Designing a nanobody against an archaeal DUF5678 domain-containing protein

Target, a DUF5678 domain-containing protein from Archaea: MSMAKLLKEKKAYGRIRPELLEESKGKWVAICDGKVIVQGNEFDEVVKRAYEVAGGEVFYVTKVGEEQRVERRIYRNRSFNSPMDL

Starting nanobody, numbered sequentially along the chain: QVQLQESGGGLVQPGGSLRLSCAASGRTSSPYAMSWFRQAPGKEREFVAVALRSGGSTFYADSVQGRFTVSRDDAKNTVYLQMNSLKPEDTAVYYCAITLFPGVYGRYDYWGQGTQVTVSS

Here is the predicted structure of the unmutated complex.
Amino acid sequence: MSMAKLLKEKKAYGRIRPELLEESKGKWVAICDGKVIVQGNEFDEVVKRAYEVAGGEVFYVTKVGEEQRVERRIYRNRSFNSPMDL
Amino acid sequence: QVQLQESGGGLVQPGGSLRLSCAASGRTSSPYAMSWFRQAPGKEREFVAVALRSGGSTFYADSVQGRFTVSRDDAKNTVYLQMNSLKPEDTAVYYCAITLFPGVYGRYDYWGQGTQVTVSS
């Protein structure tokens, strides 16, 4: 199930976050297999490149230092798409 | 449990067009991401296109940008891939894949069986 893989990548991001805050604050990042595979200034660029690099594997996308704002935007556009809906 | 049902593959001449469809069933909620991947013989599976539910954002691999259009009908939980100006290098098995959870990207729990697209004289 992809929920478990998402949580794994989010946990990996948490371990990397202190370093990213020092060097990449405000950048979008994609995390796959416990590593940053893409970063950049624009969400659309990061997601597109991550799809190409990840080769079909699950990846997590967030904005360094703005993670809660990103999550609020995702959840405000849904009625049943949160993990709690399952 | 989600089941994916693909259709629309076939044989077409270079420069031609095809439209692929993939319907998701077994749940009432709309998938977060509906995507297409392809695999040619002897090559690794590669990303083609994705449609996100929120805001209708779409993304394409560089090799298909401007020629392919992904779209979805959320009332039918169906994703489409309109393929125009087809080239022999587009020959592959095309797979539909979906994710259910918001903010999660890439391939997830559910894949279709694949539909063959062959571009040949």
């Amino acid at each position: 199930m992809s929920m478990a893989k998402l949580l794994k990548e989010k946990k990996a991001y948490g371990r990397i976050r202190p370093e990213l805050l020092e060097e990449s604050k405000g950048k979008w990042v994609a995390i796959c297999d416990g590593k940053v595979i893409v970063q950049g200034n624009e969400f659309d660029e990061v997601v597109k490149r991550a799809y190409e690099v990840a080769g079909g594997e699950v990846f997590y996308v967030t904005k360094v230092g703005e993670e809660q704002r990103v999550e609020r935007r995702i959840y405000r556009n849904r009625s049943f798409n949160s993990p709690m809906d399952l | 449990q989600v089941q994916l049902q693909e259709s629309g593959g076939g044989l077409v001449q270079p420069g031609g067009s095809l439209r692929l469809s993939c319907a998701a069933s077994g749940r009432t909620s709309s998938p977060y991401a509906m995507s297409w991947f392809r695999q040619a013989p002897g090559k690794e599976r590669e990303f083609v296109a994705v449609a996100l539910r929120s805001g209708g954002s779409t993304f394409y691999a560089d090799s298909v940008q401007g020629r392919f259009t992904v779209s979805r009908d959320d009332a039918k939980n169906t994703v489409y891939l309109q393929m125009n100006s087809l080239k022999p290098e587009d020959t592959a098995v095309y797979y539909c894949a979906i994710t259910l959870f918001p903010g999660v990207y890439g391939r997830y729990d559910y894949w279709g069986q694949g539909t063959q697209v062959t571009v040949s004289s």

All structures and effects on binding described here are computed by a prediction model, not measured.

1. How does V50T+V104I+Y105R compare with the starting design? Result: It ranks lower, and the start remains the running best. In the starting nanobody, V50 in CDR2 rests against target Y51, and V104 in CDR3 against target L6. Y105, also in CDR3, lies against target Y51, F59 and V61 and forms a backbone hydrogen bond with that F59. The mutant has no reliable predicted pose. Putting a charge on this hydrophobic patch is a plausible cause, but the three edits cannot be separated.

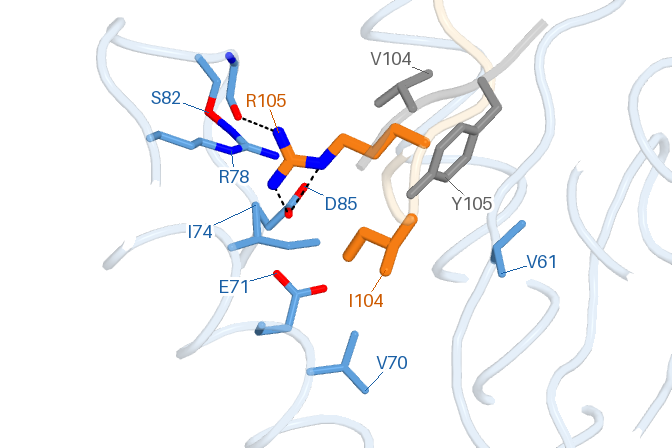
Y105R and V104I near target V61, I74 and R78, with old side chains in gray, new ones in orange and target residues in blue. Each close-up shows one of several predicted models, with close polar atoms joined by dashes; the text follows the consensus of the predictions, so the two can differ.

2. What does Y105R+G106Y do? Result: The mutant ranks lower and is set aside. It again replaces the Y105 ring with a charged side chain, and it adds bulk at G106, whose backbone hydrogen bonds to target Y51. The model cannot place this nanobody with confidence, so there are no new contacts to interpret.

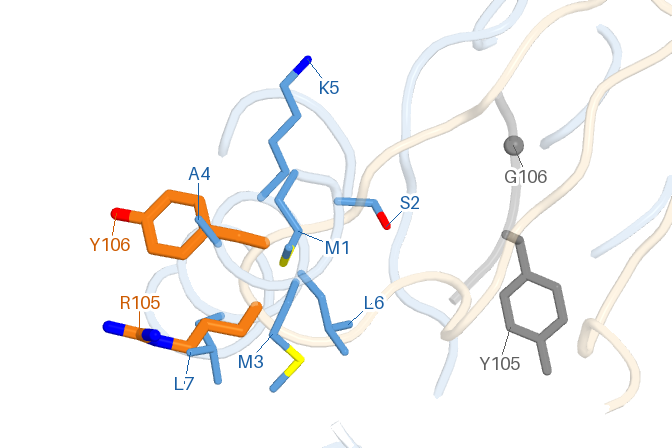
Y105R+G106Y laid onto the earlier design's pose, near target M1 through L7.

3. What about G106Y alone? Result: It ranks far higher and becomes the running best. The pose shifts, and Y106 takes over the role of Y105, covering target V47, Y51, F59 and V61 and pairing its backbone with target F59. Y105 moves to target L6, K10 and Y60. The gain may come from having side chains on both surfaces. Since the previous mutant differs only by Y105R, arginine at 105 is unfavorable in this setting.

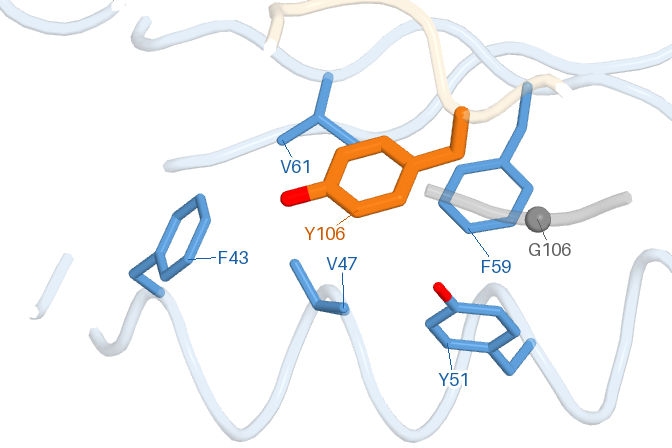
G106Y with the old binder laid onto the new pose, beside target F43, V47, Y51, F59 and V61.

4. How does S57R+Y105L fare? Result: This pair ranks higher, and both edits are carried forward. In CDR2, S57 only grazes target D44, whereas the longer, positive R57 forms salt bridges with target D44 and D85. L105 keeps the contacts with target L6 and Y60 and trades K10 for V58, a suitably nonpolar partner. Binder Y32 also gains a hydrogen bond to the backbone of target N81. Either edit could account for the improvement.

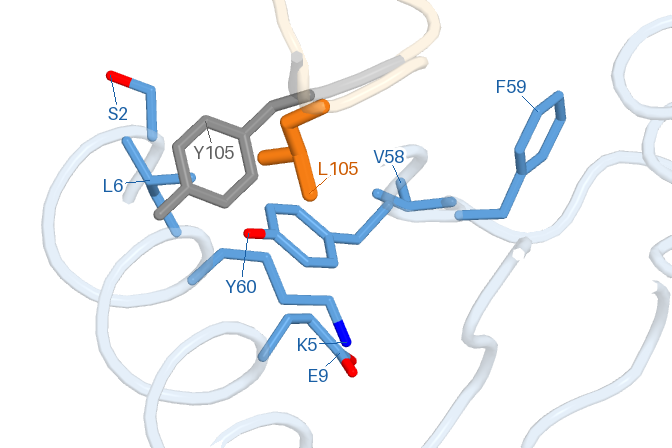
Y105L among target L6, V58, F59 and Y60.

5. What happens with T99G+R107Y? Result: The mutant ranks far lower and is dropped. CDR3 position 99 has no consistent contact with the target as either threonine or glycine. R107 hydrogen bonds to target S2 and lies against V58, and Y107 keeps only the V58 contact. The links to target N81 and D85 also disappear. The lost bond to S2 may matter, as may a looser loop with glycine at 99.

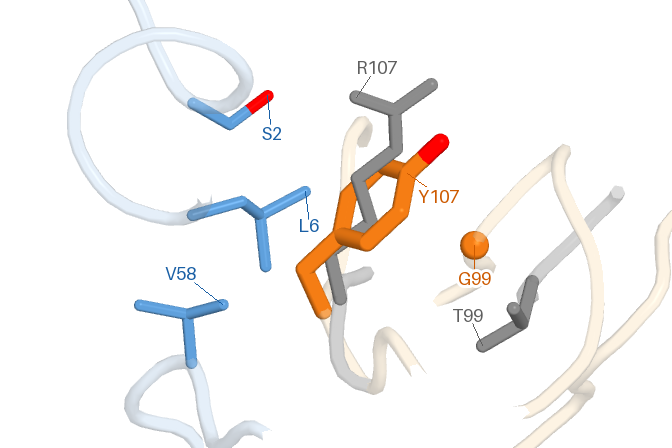
T99G+R107Y, with target S2, L6 and V58.

6. What is the effect of Y106G on the running best? Result: It ranks far lower, so Y106 stays. Without the ring, position 106 no longer covers target V47, Y51, F59 and V61 and loses its backbone bond to F59, leaving only glancing contacts. Binder L105 and R107 also come away from target V58. In this version of CDR3, the tyrosine appears to anchor its neighbors too.

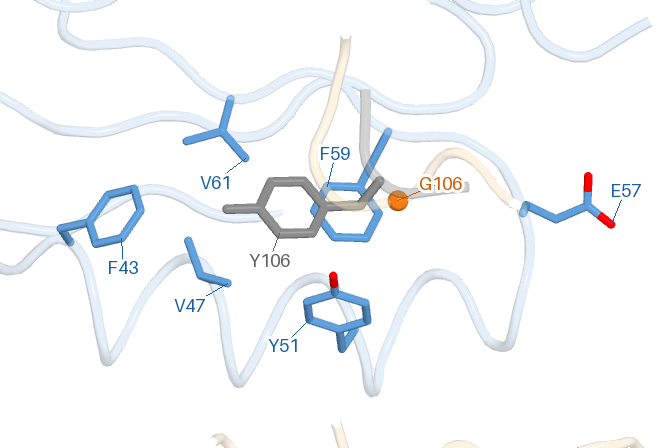
Y106G beside target V47, Y51, E57, F59 and V61.

7. Where does R53H place? Result: It ranks about level with the running best and is not adopted. R53 in CDR2 hydrogen bonds to the backbone of target R78 and S79, while the shorter histidine makes no lasting contact. The bond from binder Y32 to target N81 and the salt bridge from binder R57 to target D85 vanish as well. These contacts with the target's C-terminal stretch therefore seem to contribute little.

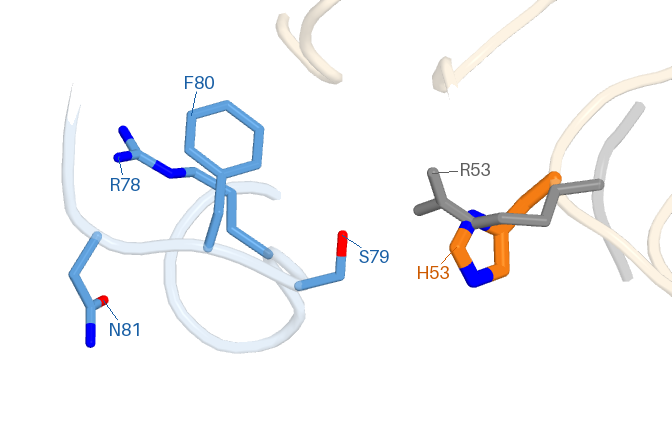
R53H near target R78, S79, F80 and N81.

8. Does Y108F change the ranking? Result: The mutant ranks lower, and Y108 is retained. The edit removes only a hydroxyl from this CDR3 ring, which still lies against target Y51 and G56 and now reaches E57 too. Nearby, binder L105 loses target V58 and binder R107 gains target L6. No hydrogen bond from the hydroxyl is seen, so the contacts do not clearly explain the drop.

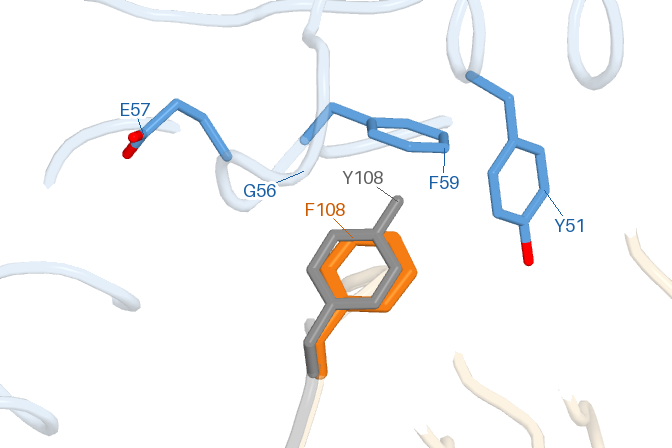
Y108F beside target Y51, G56, E57 and F59.

9. How does R107Y+Y108F compare? Result: It ranks far lower, leaving the running best unchanged. F108 meets target Y51 and G56 just as the tyrosine does. Y107 lies against target L6 and V58 but lacks the arginine's hydrogen bond to S2, and binder L105 again loses target V58. The fall is larger than with Y108F alone, suggesting that R107Y carries its own cost in this loop, perhaps through the missing bond.

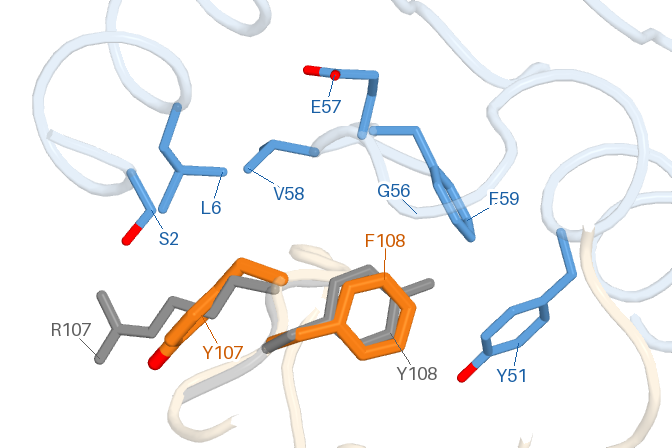
R107Y+Y108F, with target S2, L6, Y51, G56 and V58.

10. What comes of Y106G+R107Y? Result: The pair ranks lower and is not kept. The pose shifts, and G106 holds the backbone bond to target F59 but none of the ring's packing. Y107 leaves target V58 for S2, M3 and L6 in the N-terminal helix, while binder L105 reaches target V47. The drop is milder than with Y106G alone, so tyrosine at 107 may be more useful when glycine precedes it.

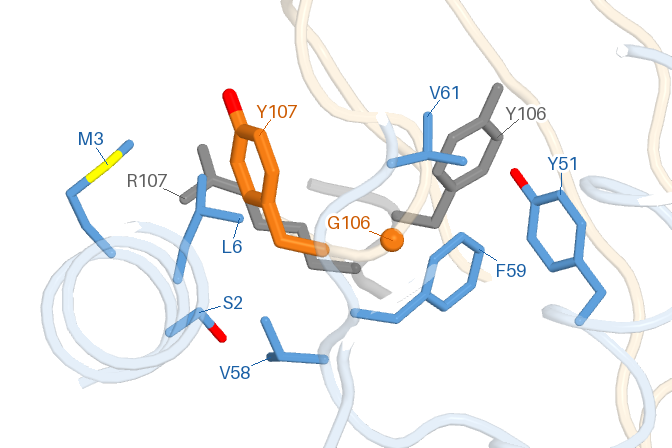
Y106G+R107Y, with target S2, M3, L6, Y51, F59 and V61.

11. What does F101Q+R107Q do? Result: It ranks higher and takes over as the running best. CDR3 position 101 only brushes target R78 before and after. Q107 keeps both the hydrogen bond to target S2 and the contact with V58, so neither requires a positive charge. New hydrogen bonds join binder R45 to the backbone of target G56 and the backbone of binder P102 to target R78, while the N81 and D85 links go. Replacing a little-used hydrophobic ring may help, but neither edit is tested alone.

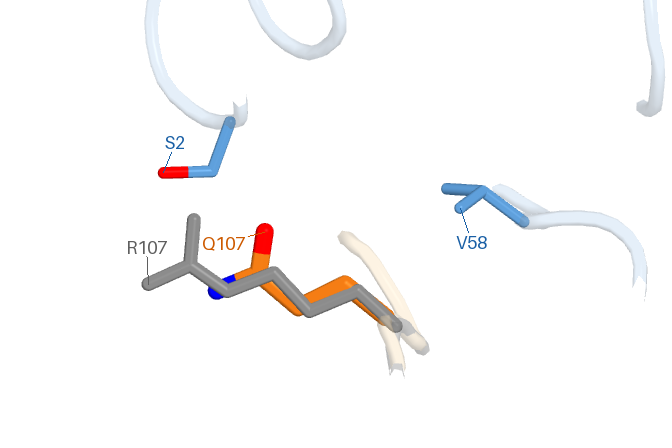
R107Q beside target S2 and V58.

12. How does T99G+Y106G+Q107Y fare? Result: The mutant ranks higher, and all three edits enter the running best. The pose shifts so that L105 packs against target F59 and supplies the backbone bond to it, while G106 pairs its backbone with target E57. Y107 gives up the glutamine's hydrogen bond but spans target S2, K5 and V58. Binder Q101 and V104 gain contacts on the same N-terminal helix, and binder F59 gains target Y51. Position 99 still has no steady partner. This mutant differs from mutant 10 only by G99 and Q101, so one or both probably help the loop adopt this arrangement.

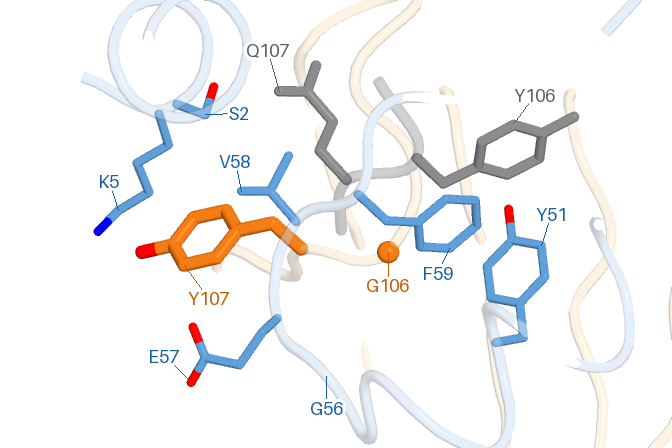
Y106G and Q107Y, with target S2, K5, Y51, E57, V58 and F59.

13. What happens when L105Y+Y107R restores two starting residues? Result: It ranks far lower and is discarded. Y105 keeps the backbone bond to target F59 and adds V61, and CDR2 gains contacts with target F80. However, R107 misses target K5, a residue of like charge, and binder Q101 and V104 lose their contacts with target M3 and, for V104, S2. The weaker hold on the N-terminal helix may outweigh the additions.

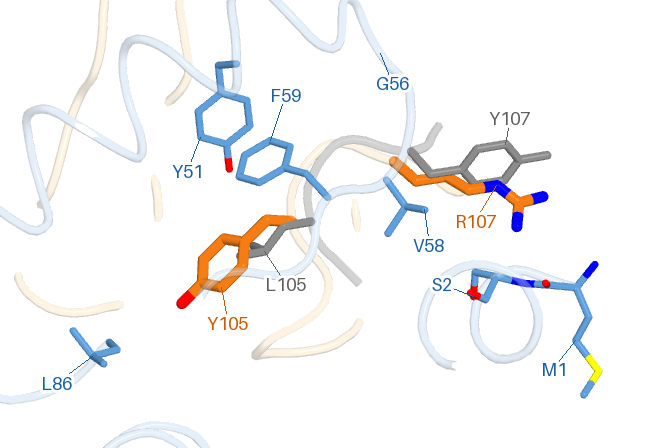
L105Y+Y107R, with target S2, Y51, V58 and F59.

14. Where does F59V+Y108R place? Result: The pair ranks far lower, so the running best stands. Binder F59 in CDR2 lies along a target helix, across D44, V47, K48 and Y51, and the smaller valine falls short of Y51. R108 still touches target G56. The pose shifts, and framework residues F47, A61 and D62 all lose target E52. Looser packing along this helix is a plausible cause, though two aromatic rings are removed at once.

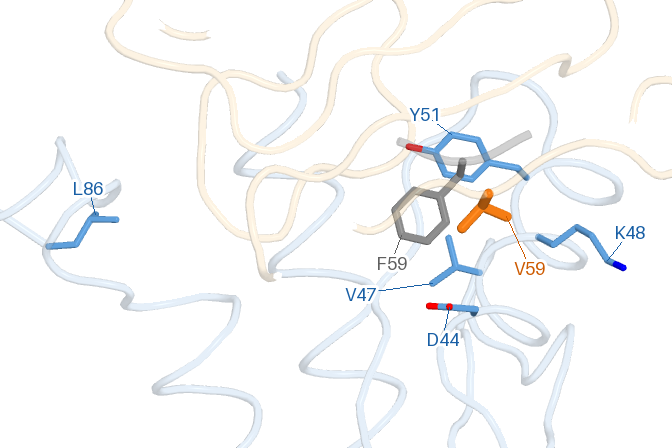
F59V beside target D44, V47, K48 and Y51.

15. What is the effect of G55R+F59K? Result: This mutant ranks far lower and is not carried forward. Binder G55 in CDR2 has no regular contact with the target to lose. Lysine at binder 59, however, would replace a broad ring with a positive charge beside target V47 and the positive K48. That mismatch may contribute, but the model settles on no dependable pose, and G55R could also disturb the loop.

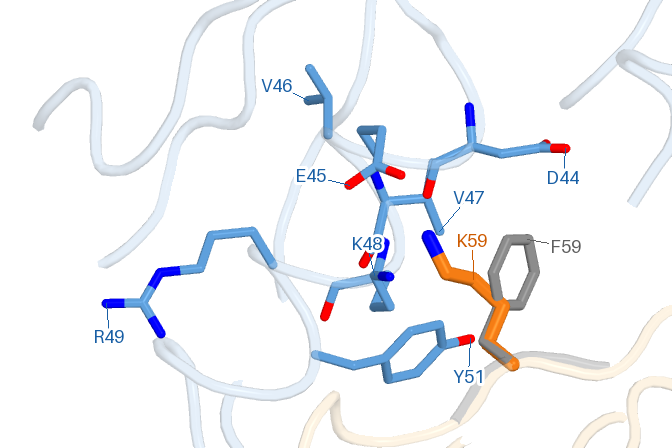
F59K laid onto the earlier design's pose, near target D44, V47, K48 and Y51.

16. How does L105Y+G106P compare? Result: It ranks far lower, and L105 and G106 remain. Y105 reaches target F43, F59, V61 and I74, and P106 rests on target Y51 and F59. Yet both backbone hydrogen bonds, to target F59 and E57, are gone, and proline has no backbone NH to donate. Binder V104 also loses target S2, and Y107 loses target K5. More hydrophobic contact apparently does not make up for these losses.

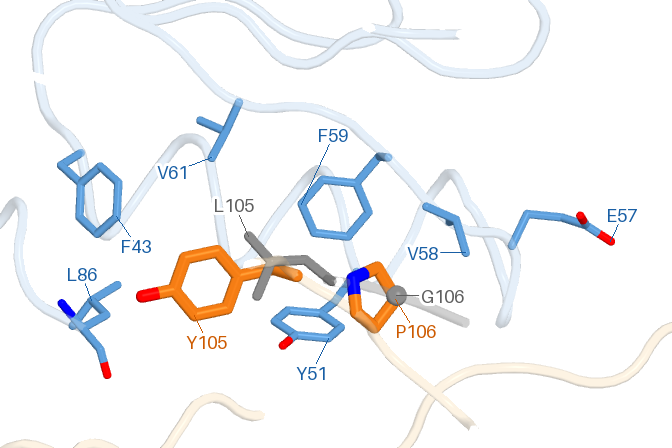
L105Y+G106P, with target F43, Y51, E57, F59 and V61.

17. What comes of F59W+L105A? Result: The mutant ranks lower and is set aside. In a shifted pose, binder W59 hydrogen bonds to target D44 and packs against F43, V47 and K48, but not Y51. The small A105 leaves target F59 for L6, and the backbone bonds from positions 105 and 106 both disappear. Binder R45 gains a salt bridge with target E57. The new polar contacts seem insufficient to offset a displaced CDR3, although either edit could cause the shift.

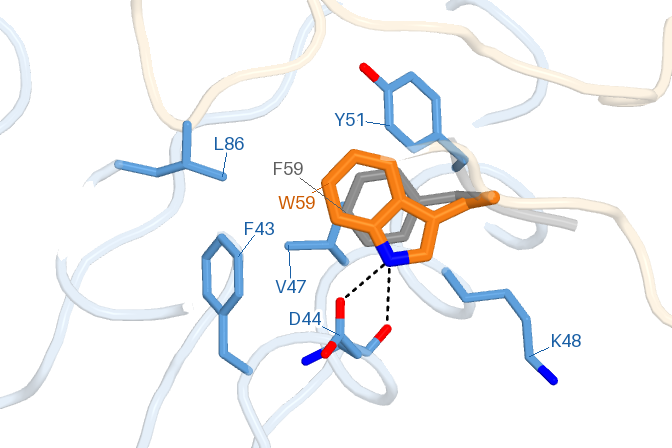
F59W beside target F43, D44, V47, K48 and Y51.

18. What does V50K+G106H do? Result: It ranks far lower and is not adopted. Lysine puts a long, charged side chain where binder V50 meets target Y51, and histidine adds bulk where G106 pairs with the backbone of target E57. No trustworthy pose emerges. Burying a charge or crowding the loop could be responsible, though position 106 accepts tyrosine in an earlier arrangement of CDR3.

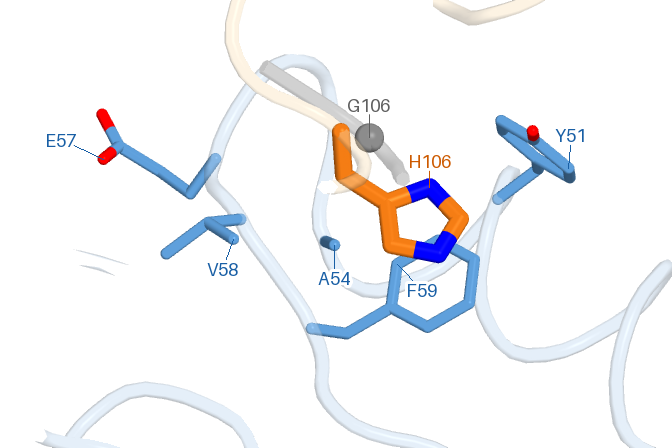
G106H laid onto the earlier design's pose, near target Y51, E57, V58 and F59.

The best design overall is mutant 12, which carries S57R+T99G+F101Q+Y105L+R107Y relative to the start. It ranks far higher than the starting nanobody, and its interface is predicted with confidence.

Final sequence: QVQLQESGGGLVQPGGSLRLSCAASGRTSSPYAMSWFRQAPGKEREFVAVALRSGGRTFYADSVQGRFTVSRDDAKNTVYLQMNSLKPEDTAVYYCAIGLQPGVLGYYDYWGQGTQVTVSS

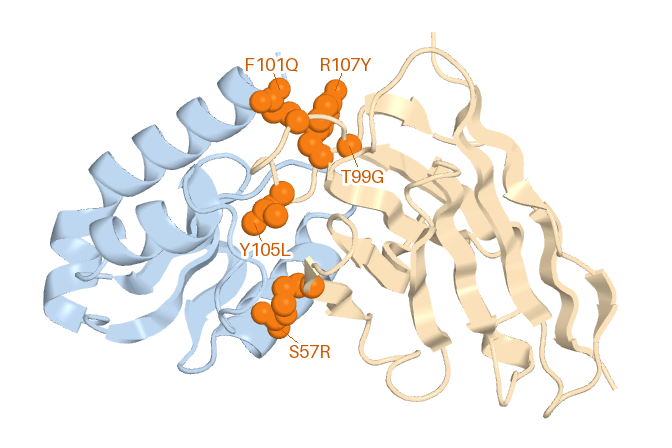
The whole final complex, with the target in pale blue, the binder in pale orange and the side chains that differ from the start as orange spheres.

What does this target want from a binder? The predictions favor nonpolar cover for the target helix running through D44, V47, K48, Y51 and E52. Binder F47, V50 and F59 provide it, with phenylalanine at 59 reaching from D44 to Y51. Salt bridges flank this patch, from binder R57 to target D44 and from binder D62 to target K48.

In CDR3, the predictions favor backbone pairing with the target's E57 to F59 segment and a hydrophobic side chain on target F59. Y106 can supply that side chain, but the best design uses L105, followed by a glycine that pairs with target E57. In that arrangement, binder Y107, V104 and Q101 hold the N-terminal helix at target S2, M3 and K5, and binder Y108 rests on target G56. Positions 105 to 107 are best chosen together with 99 and 101, because the same residue can rank differently as the loop changes.

The predictions argue against positive charges at binder 50, 59 and 105, proline at 106 and replacement of Y108, although most of this evidence comes from combined edits. They also disfavor removing the ring at 106 with no other change, and give little reward for extra contacts with the target's C-terminal stretch.